Q: The target is a bacterial ParB/Sulfiredoxin domain-containing protein, the binder is a nanobody, and both are numbered sequentially along the chains shown.

Target: MKPPLRRIHSDQTLEAGSNGVALEYWRKQPTDDIVNSLQPGQPEPLTVTSDGRILNGNTRIKVLEERGFDVNSLPREVLP

Starting nanobody: EVQLVESGGGLVQAGGSLRLSCVASGITVEESLLAWYRQPPGNERDWVATIYYSFLNYADSVKGRFTVSRDNAKNTLYLQMNSLEPEDTATYYCWDADNDIWGQGTLVTVSS

Backbone model:
């Protein structure tokens, strides 16, 4: 049973500064494009710790959660 | 007791370089999920980089200019900052995500 995804960057962190620019970019992308960008083998895949903390993908996961997507169903690259 | 202490900040001209240090106690930097953040004057903290074992990730604004590394023997996290710009002016903090502990910060001022 894989643990629930947990973002390591707060909403405040993701909405501020240069992160906010990236957030607005992803908010404009179709759900399928965001999901595809997170797949294993992509340049920037969803990468997590063994207990579910998101190392790569925090902004994209935030956007998918805003849309009601079941983010816990996504494949993950897991690091030790 | 987890403690993080940043150092190495100072005044530098645009185009210059600095290396920041974050000395840790109470944790092992080799095994910890650690990050660098910065707080520009009058603004909120902004994420800079994350390190976890061999995983490294950088904010787009610093990619290619900043490098995170560790010295496990000294239990120290480093931030090498090259090609500095005035927009990099901020107080730089290291953060232990596991314990939600911040260092006191070290001020970097980049003059034009």
């Amino acid at each position: 049973m894989k643990p629930p995804l947990r973002r390591i960057h707060s909403d405040q962190t993701l909405e501020a500064g240069s992160n906010g620019v990236a957030l607005e970019y992803w908010r404009k992308q179709p759900t399928d494009d965001i999901v595809n960008s997170l797949q294993p083998g992509q340049p920037e895949p969803l990468t997590v710790t063994s207990d579910g903390r998101i190392l790569n993908g925090n902004t994209r996961i935030k956007v998918l959660e805003e849309r009601g997507f079941d983010v816990n169903s996504l494949p993950r690259e897991v690091l030790p | 007791e987890v403690q993080l202490v940043e150092s190495g900040g100072g005044l530098v001209q645009a185009g210059g370089s600095l290396r920041l240090s974050c000395v840790a106690s109470g944790i092992t930097v080799e095994e910890s999920l650690l990050a660098w953040y910065r707080q520009p004057p009058g603004n909120e903290r902004d994420w800079v980089a994350t390190i976890y074992y061999s995983f490294l990730n950088y904010a787009d604004s610093v990619k290619g200019r900043f490098t995170v590394s560790r010295d496990n023997a000294k239990n120290t996290l480093y931030l090498q900052m090259n090609s500095l710009e005035p927009e990099d002016t901020a107080t730089y903090y290291c953060w232990d995500a596991d314990n939600d502990i911040w260092g006191q910060g070290t001020l970097v001022t980049v003059s034009s």

How does the starting design sit?

A: The nanobody's CDR2 aromatics, Y52, Y53 and F55, cover target T47, T49, L55, N56, L79 and P80, while its N57 hydrogen-bonds to target N56. L33 in CDR1 and W95 in CDR3 meet target I8, and CDR3's D98 pairs with target R53. Framework residues Y37, E44 and W47 reach target H9, Q12 and T13. All structures and outcomes here are computed, with no experimental measurement behind them.

Q: Binder A59, in CDR2, grazes target S18. What does A59P do?

A: It gives a better predicted binder and becomes the running best. Proline brushes target S18 and N19, and binder S61 gains a hydrogen bond to S18. The ring may steady the backbone in a helpful position.

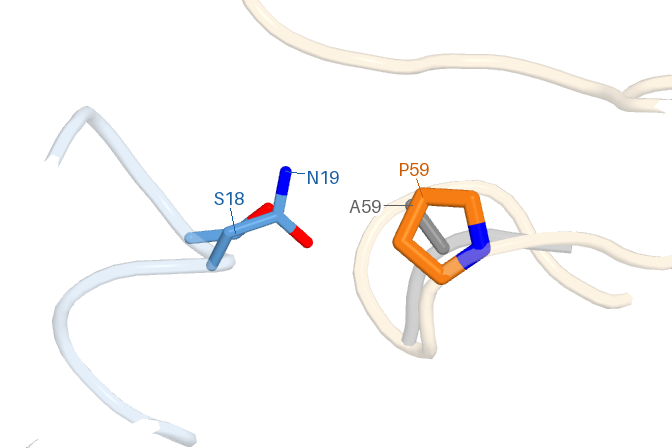
A59P beside target S18 and N19, with the old side chain gray, the new one orange and target residues blue. Dashes in these pictures mark polar contacts in a single prediction; the description keeps to bonds found in a majority of the models.

Q: Binder Y53 rests on target P80, and D98 forms a salt bridge with target R53. What about Y53F with D98R?

A: This variant is a much poorer predicted binder, with no reliable placement on the target. Putting arginine opposite arginine plausibly turns attraction into repulsion, though Y53F may contribute.

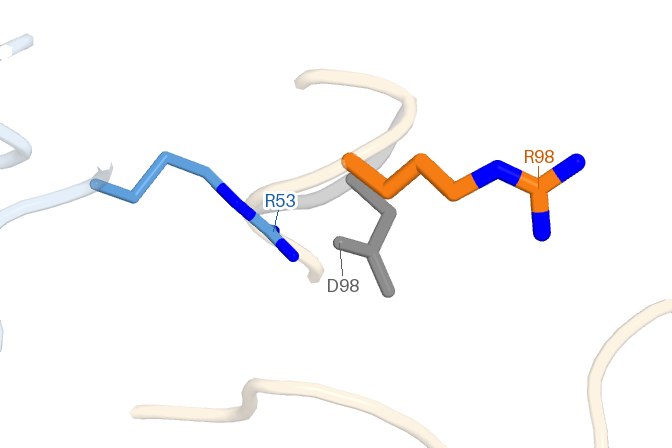
D98R near target R53, overlaid on the earlier pose.

Q: Binder S54, in CDR2, has no consistent target contact. How does S54T fare?

A: It is about equally good as a predicted binder, so serine stays. Threonine makes no lasting contact either, which probably leaves its extra methyl group little to affect.

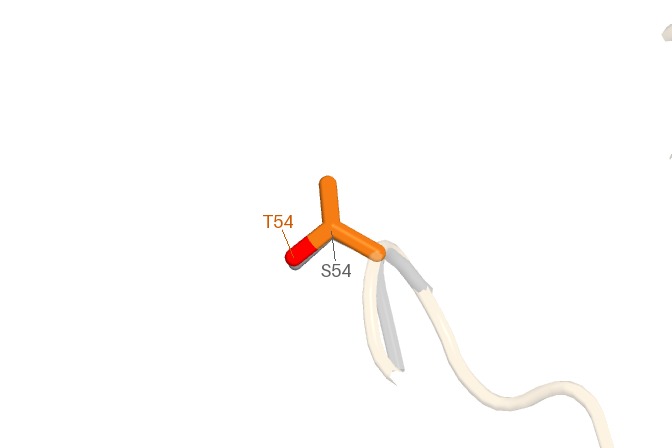
S54T, with no target residue close enough to draw.

Q: Binder Y52 lies against target T49, L55, L79 and P80, with Y53 also on P80. What happens with Y52D and Y53F?

A: The result is a far poorer predicted binder that finds no convincing pose. A short, charged aspartate seems ill suited to this largely nonpolar patch, but the two substitutions cannot be separated.

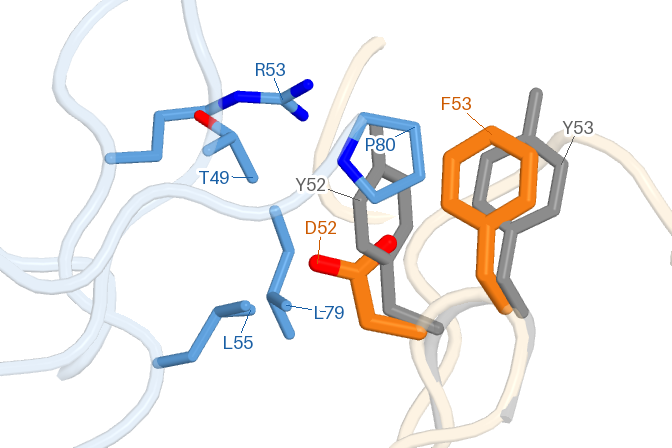
Y52D and Y53F with target T49, R53, L55, L79 and P80, overlaid on the earlier pose.

Q: Binder L33 nestles against target I8, R53 and L55, and D98 pairs with that arginine. And L33F with D98K?

A: Together they make a much poorer predicted binder, whose position is uncertain. Lysine would face a like charge, and phenylalanine may crowd the space leucine fills.

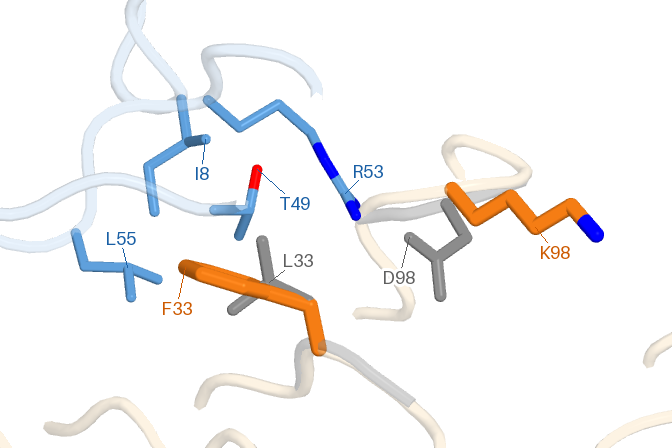
L33F and D98K with target I8, T49, R53 and L55, overlaid on the earlier pose.

Q: What about Y52N with P59L, replacing the tyrosine on the target's L55 patch and the proline by target S18 and N19?

A: This too is a far poorer predicted binder, lacking a dependable pose. Asparagine cannot cover the same surface as tyrosine, and leucine would give up any stiffening from proline.

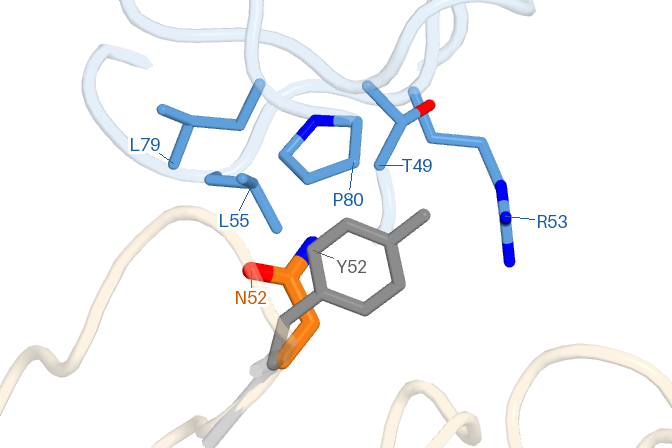
Y52N with target T49, R53, L55, L79 and P80, overlaid on the earlier pose.

Q: Binder F55 contacts target T47, L55, N56 and L79, sharing both leucines with Y52. How do Y52S and F55L do together?

A: They yield a much poorer predicted binder, and no clear arrangement emerges. Removing both rings probably strips away much of the packing over the target's leucines.

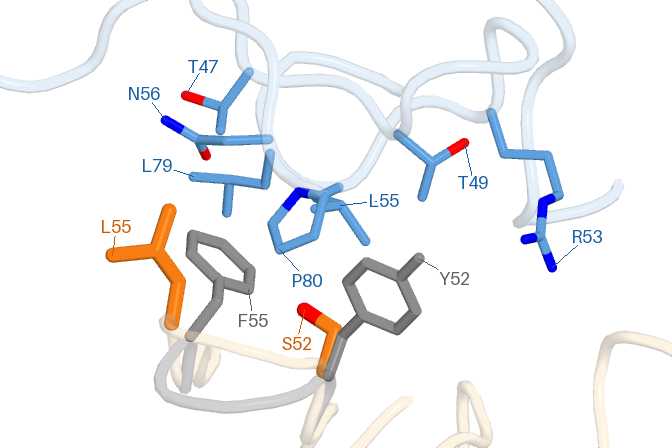
F55L and Y52S with target T47, T49, R53, L55, N56, L79 and P80, overlaid on the earlier pose.

Q: And F55I alone, changing the ring that spans those four target residues?

A: The variant is a poorer predicted binder. Isoleucine keeps only target L79, suggesting that a greasy side chain also needs the reach and breadth of a ring here.

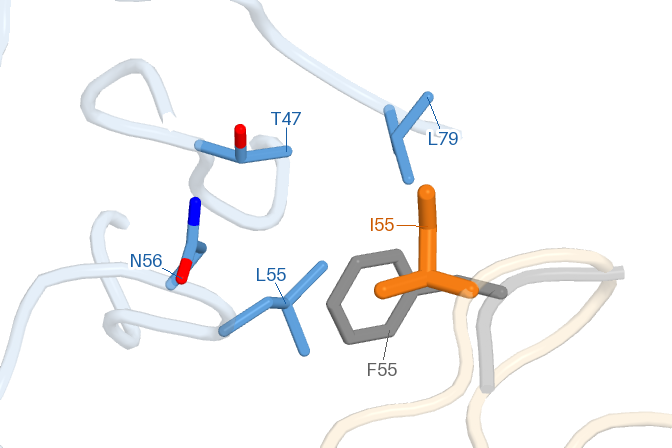
F55I with target T47, L55, N56 and L79.

Q: What comes of Y52V with Y53F, at the two tyrosines that meet target P80?

A: A far poorer predicted binder results, without a trustworthy pose. Valine is nonpolar but probably too short to stretch from target T49 to P80. The share due to Y53F remains unknown.

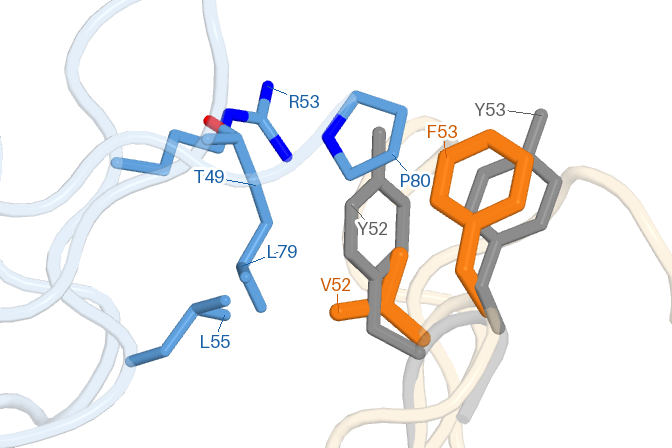
Y52V and Y53F with target T49, R53, L55, L79 and P80.

Q: Binder F55 sits over the target's leucines, while A97 in CDR3 has no regular contact. What do F55Y and A97D do?

A: They produce a much better predicted binder, and both enter the running best. Tyrosine still packs on target L55 and L79 and adds a hydrogen bond to the target L55 backbone, though the T47 and N56 contacts drop out. D97 forms salt bridges with target R6 and R53. Both look useful, but this variant cannot divide the credit.

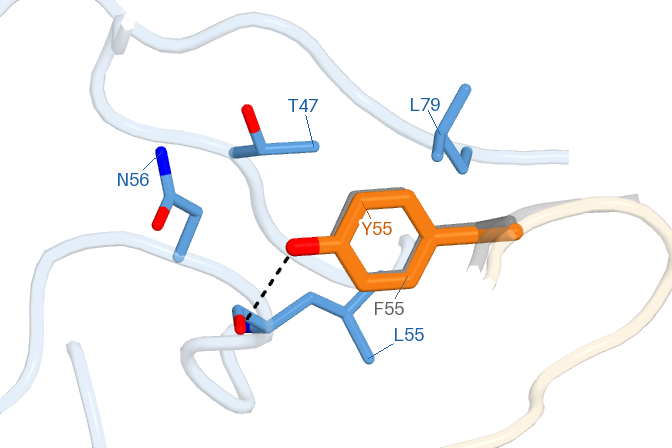
F55Y with target T47, L55, N56 and L79.

Q: Binder D97 now bridges target R6 and R53. What about D97G?

A: That is a much poorer predicted binder. Glycine offers only a backbone hydrogen bond to target R53. Binder Y52 picks up target L79, while L33 loses target I8. The carboxylate likely matters, although glycine may also loosen the loop.

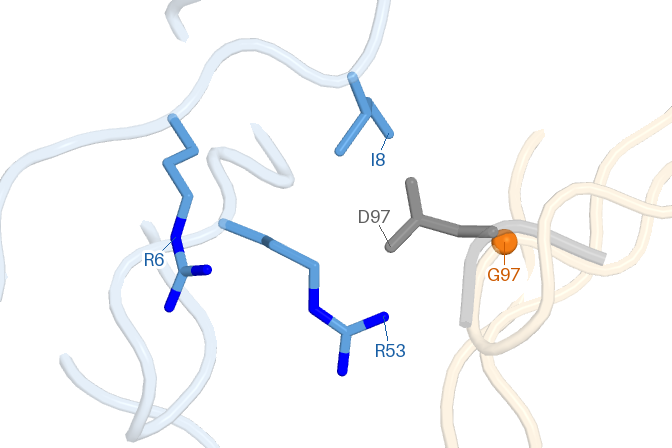
D97G with target R6, I8 and R53.

Q: And Y53G with D97T, replacing the ring on target P80 and the aspartate between the arginines?

A: Again the variant is a far poorer predicted binder. Glycine makes no stable contact, binder Y52 also loses target P80, and threonine only skims target R53. Lost packing and lost charge pairing could each be responsible.

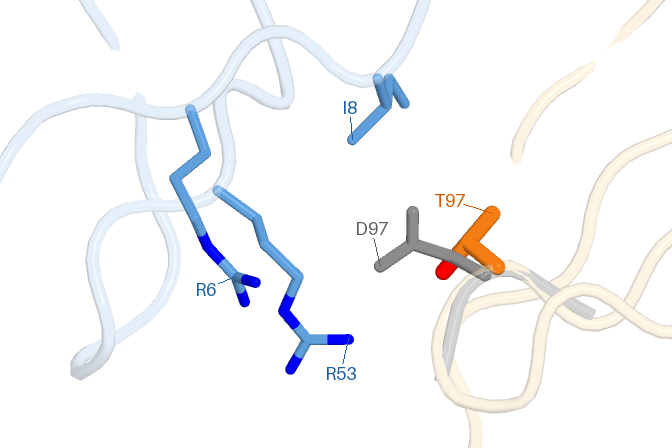
D97T with target R6, I8 and R53.

Q: In the running best, binder W95 only lightly touches target I8. How does W95L fare?

A: It is a much poorer predicted binder, with no well-defined pose. So faint a contact does not explain this; tryptophan may instead support the nanobody's own binding surface.

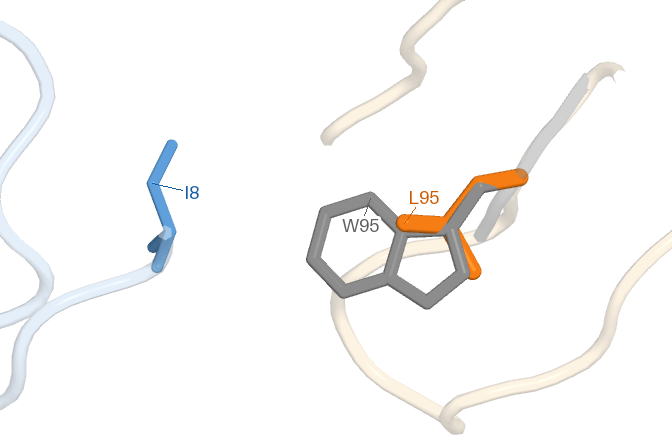
W95L near target I8, overlaid on the earlier pose.

Q: What does L33F do by itself, where leucine meets target I8, R53 and L55?

A: It makes a far poorer predicted binder. Phenylalanine keeps those partners and adds target T49, but binder Y37 loses target T13. The added bulk may shift the nanobody, costing contact elsewhere.

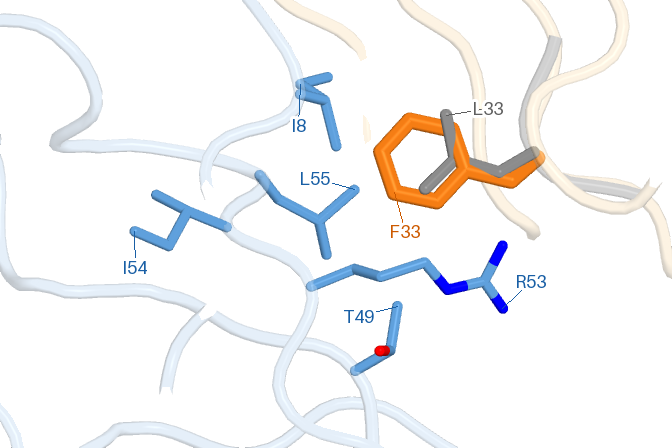
L33F with target I8, T49, R53, I54 and L55.

Q: Binder T50, in CDR2, sits in loose contact with target I8, H9 and L55. What about T50F?

A: The outcome is a much poorer predicted binder. The ring presses on target I8 and H9, while binder Y37 loses both its hydrogen bond to H9 and its packing on target T13. There seems to be too little room for phenylalanine.

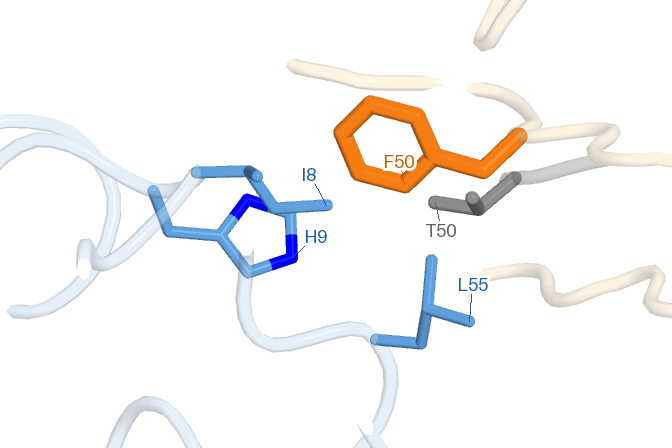
T50F with target I8, H9 and L55.

Q: Binder Y52 currently touches target T49, L55 and P80. What happens with Y52F?

A: Removing just the hydroxyl gives a far poorer predicted binder. Phenylalanine holds target T49 and L55 but loses P80. Tyrosine's tip probably helps engage the target's C-terminus, although the hydrogen bond it makes there in the starting design is not seen in the running best.

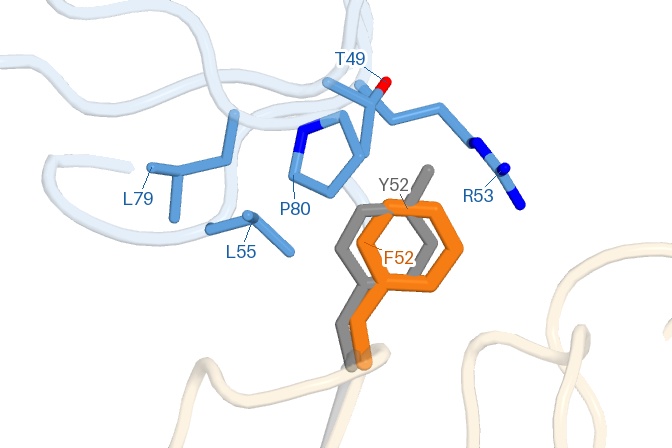
Y52F with target T49, R53, L55, L79 and P80.

Q: Binder Y53 packs against target P80, and Y55 lies on target L55 and L79, hydrogen-bonding to the former's backbone. How do Y53K and Y55Q fare?

A: The pair makes a poorer predicted binder. Lysine hydrogen-bonds to the target P80 backbone, and glutamine keeps both leucine contacts but loses the hydrogen bond. Binder Y52 trades target P80 for L79. These flexible chains may only partly replace the rings.

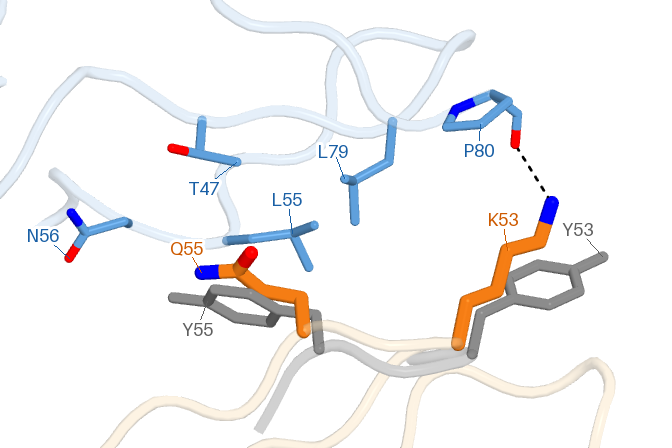
Y55Q and Y53K with target T47, L55, N56, L79 and P80.

Q: And L33Y, at the leucine against target I8, R53 and L55?

A: It is a much poorer predicted binder. Tyrosine keeps those contacts, adds target T49 and hydrogen-bonds to the target I54 backbone, while binder Y52 gains a hydrogen bond to the P80 backbone. These gains do not explain the result; as with phenylalanine, the ring may simply be too large.

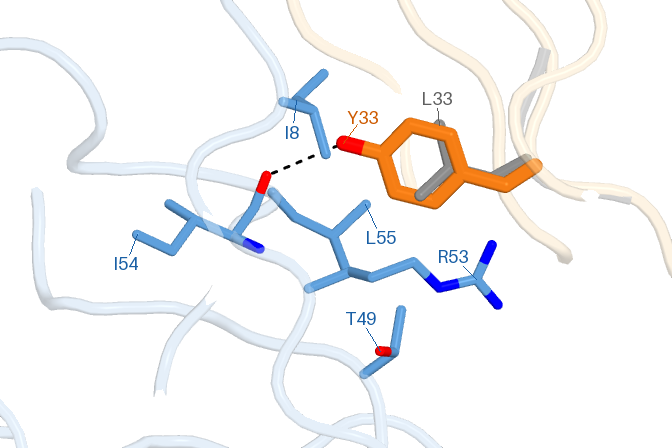
L33Y with target I8, T49, R53, I54 and L55.

Q: Which design is best overall?

A: The one carrying A59P, F55Y and A97D is a far better predicted binder than the start, with moderate confidence in its modelled interface.

Final nanobody: EVQLVESGGGLVQAGGSLRLSCVASGITVEESLLAWYRQPPGNERDWVATIYYSYLNYPDSVKGRFTVSRDNAKNTLYLQMNSLEPEDTATYYCWDDDNDIWGQGTLVTVSS

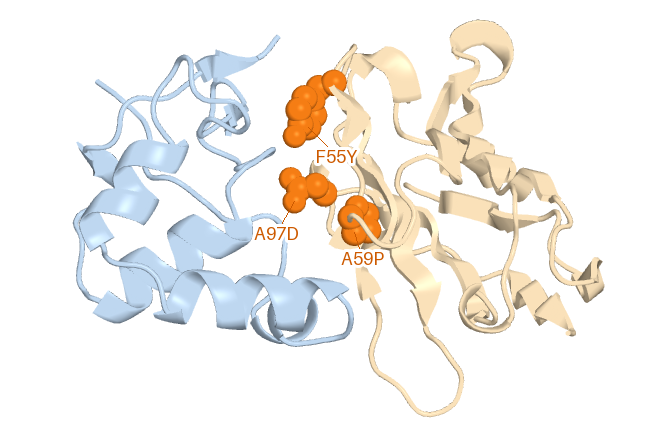
The final complex, with the target pale blue, the binder pale orange and side chains differing from the start as orange spheres.

Q: What does this target want from a binder?

A: The predictions favor acidic side chains at binder 97 and 98, facing target R6 and R53, with the evidence clearest for 97. Over target T49, L55, L79 and P80 they favor aromatic cover: specifically tyrosine at binder 52 and a ring at 55, with the best design also having tyrosines at both 53 and 55. They prefer leucine at binder 33, compact threonine at 50, tryptophan at 95 and proline at 59, with framework Y37 keeping its hold on target H9 and T13.

They disfavor rings at binder 33 or 50, smaller side chains at 52 or 95, loss of the acid at 97 and, probably, positive charge at 98. Extra contacts alone do not make a better predicted binder.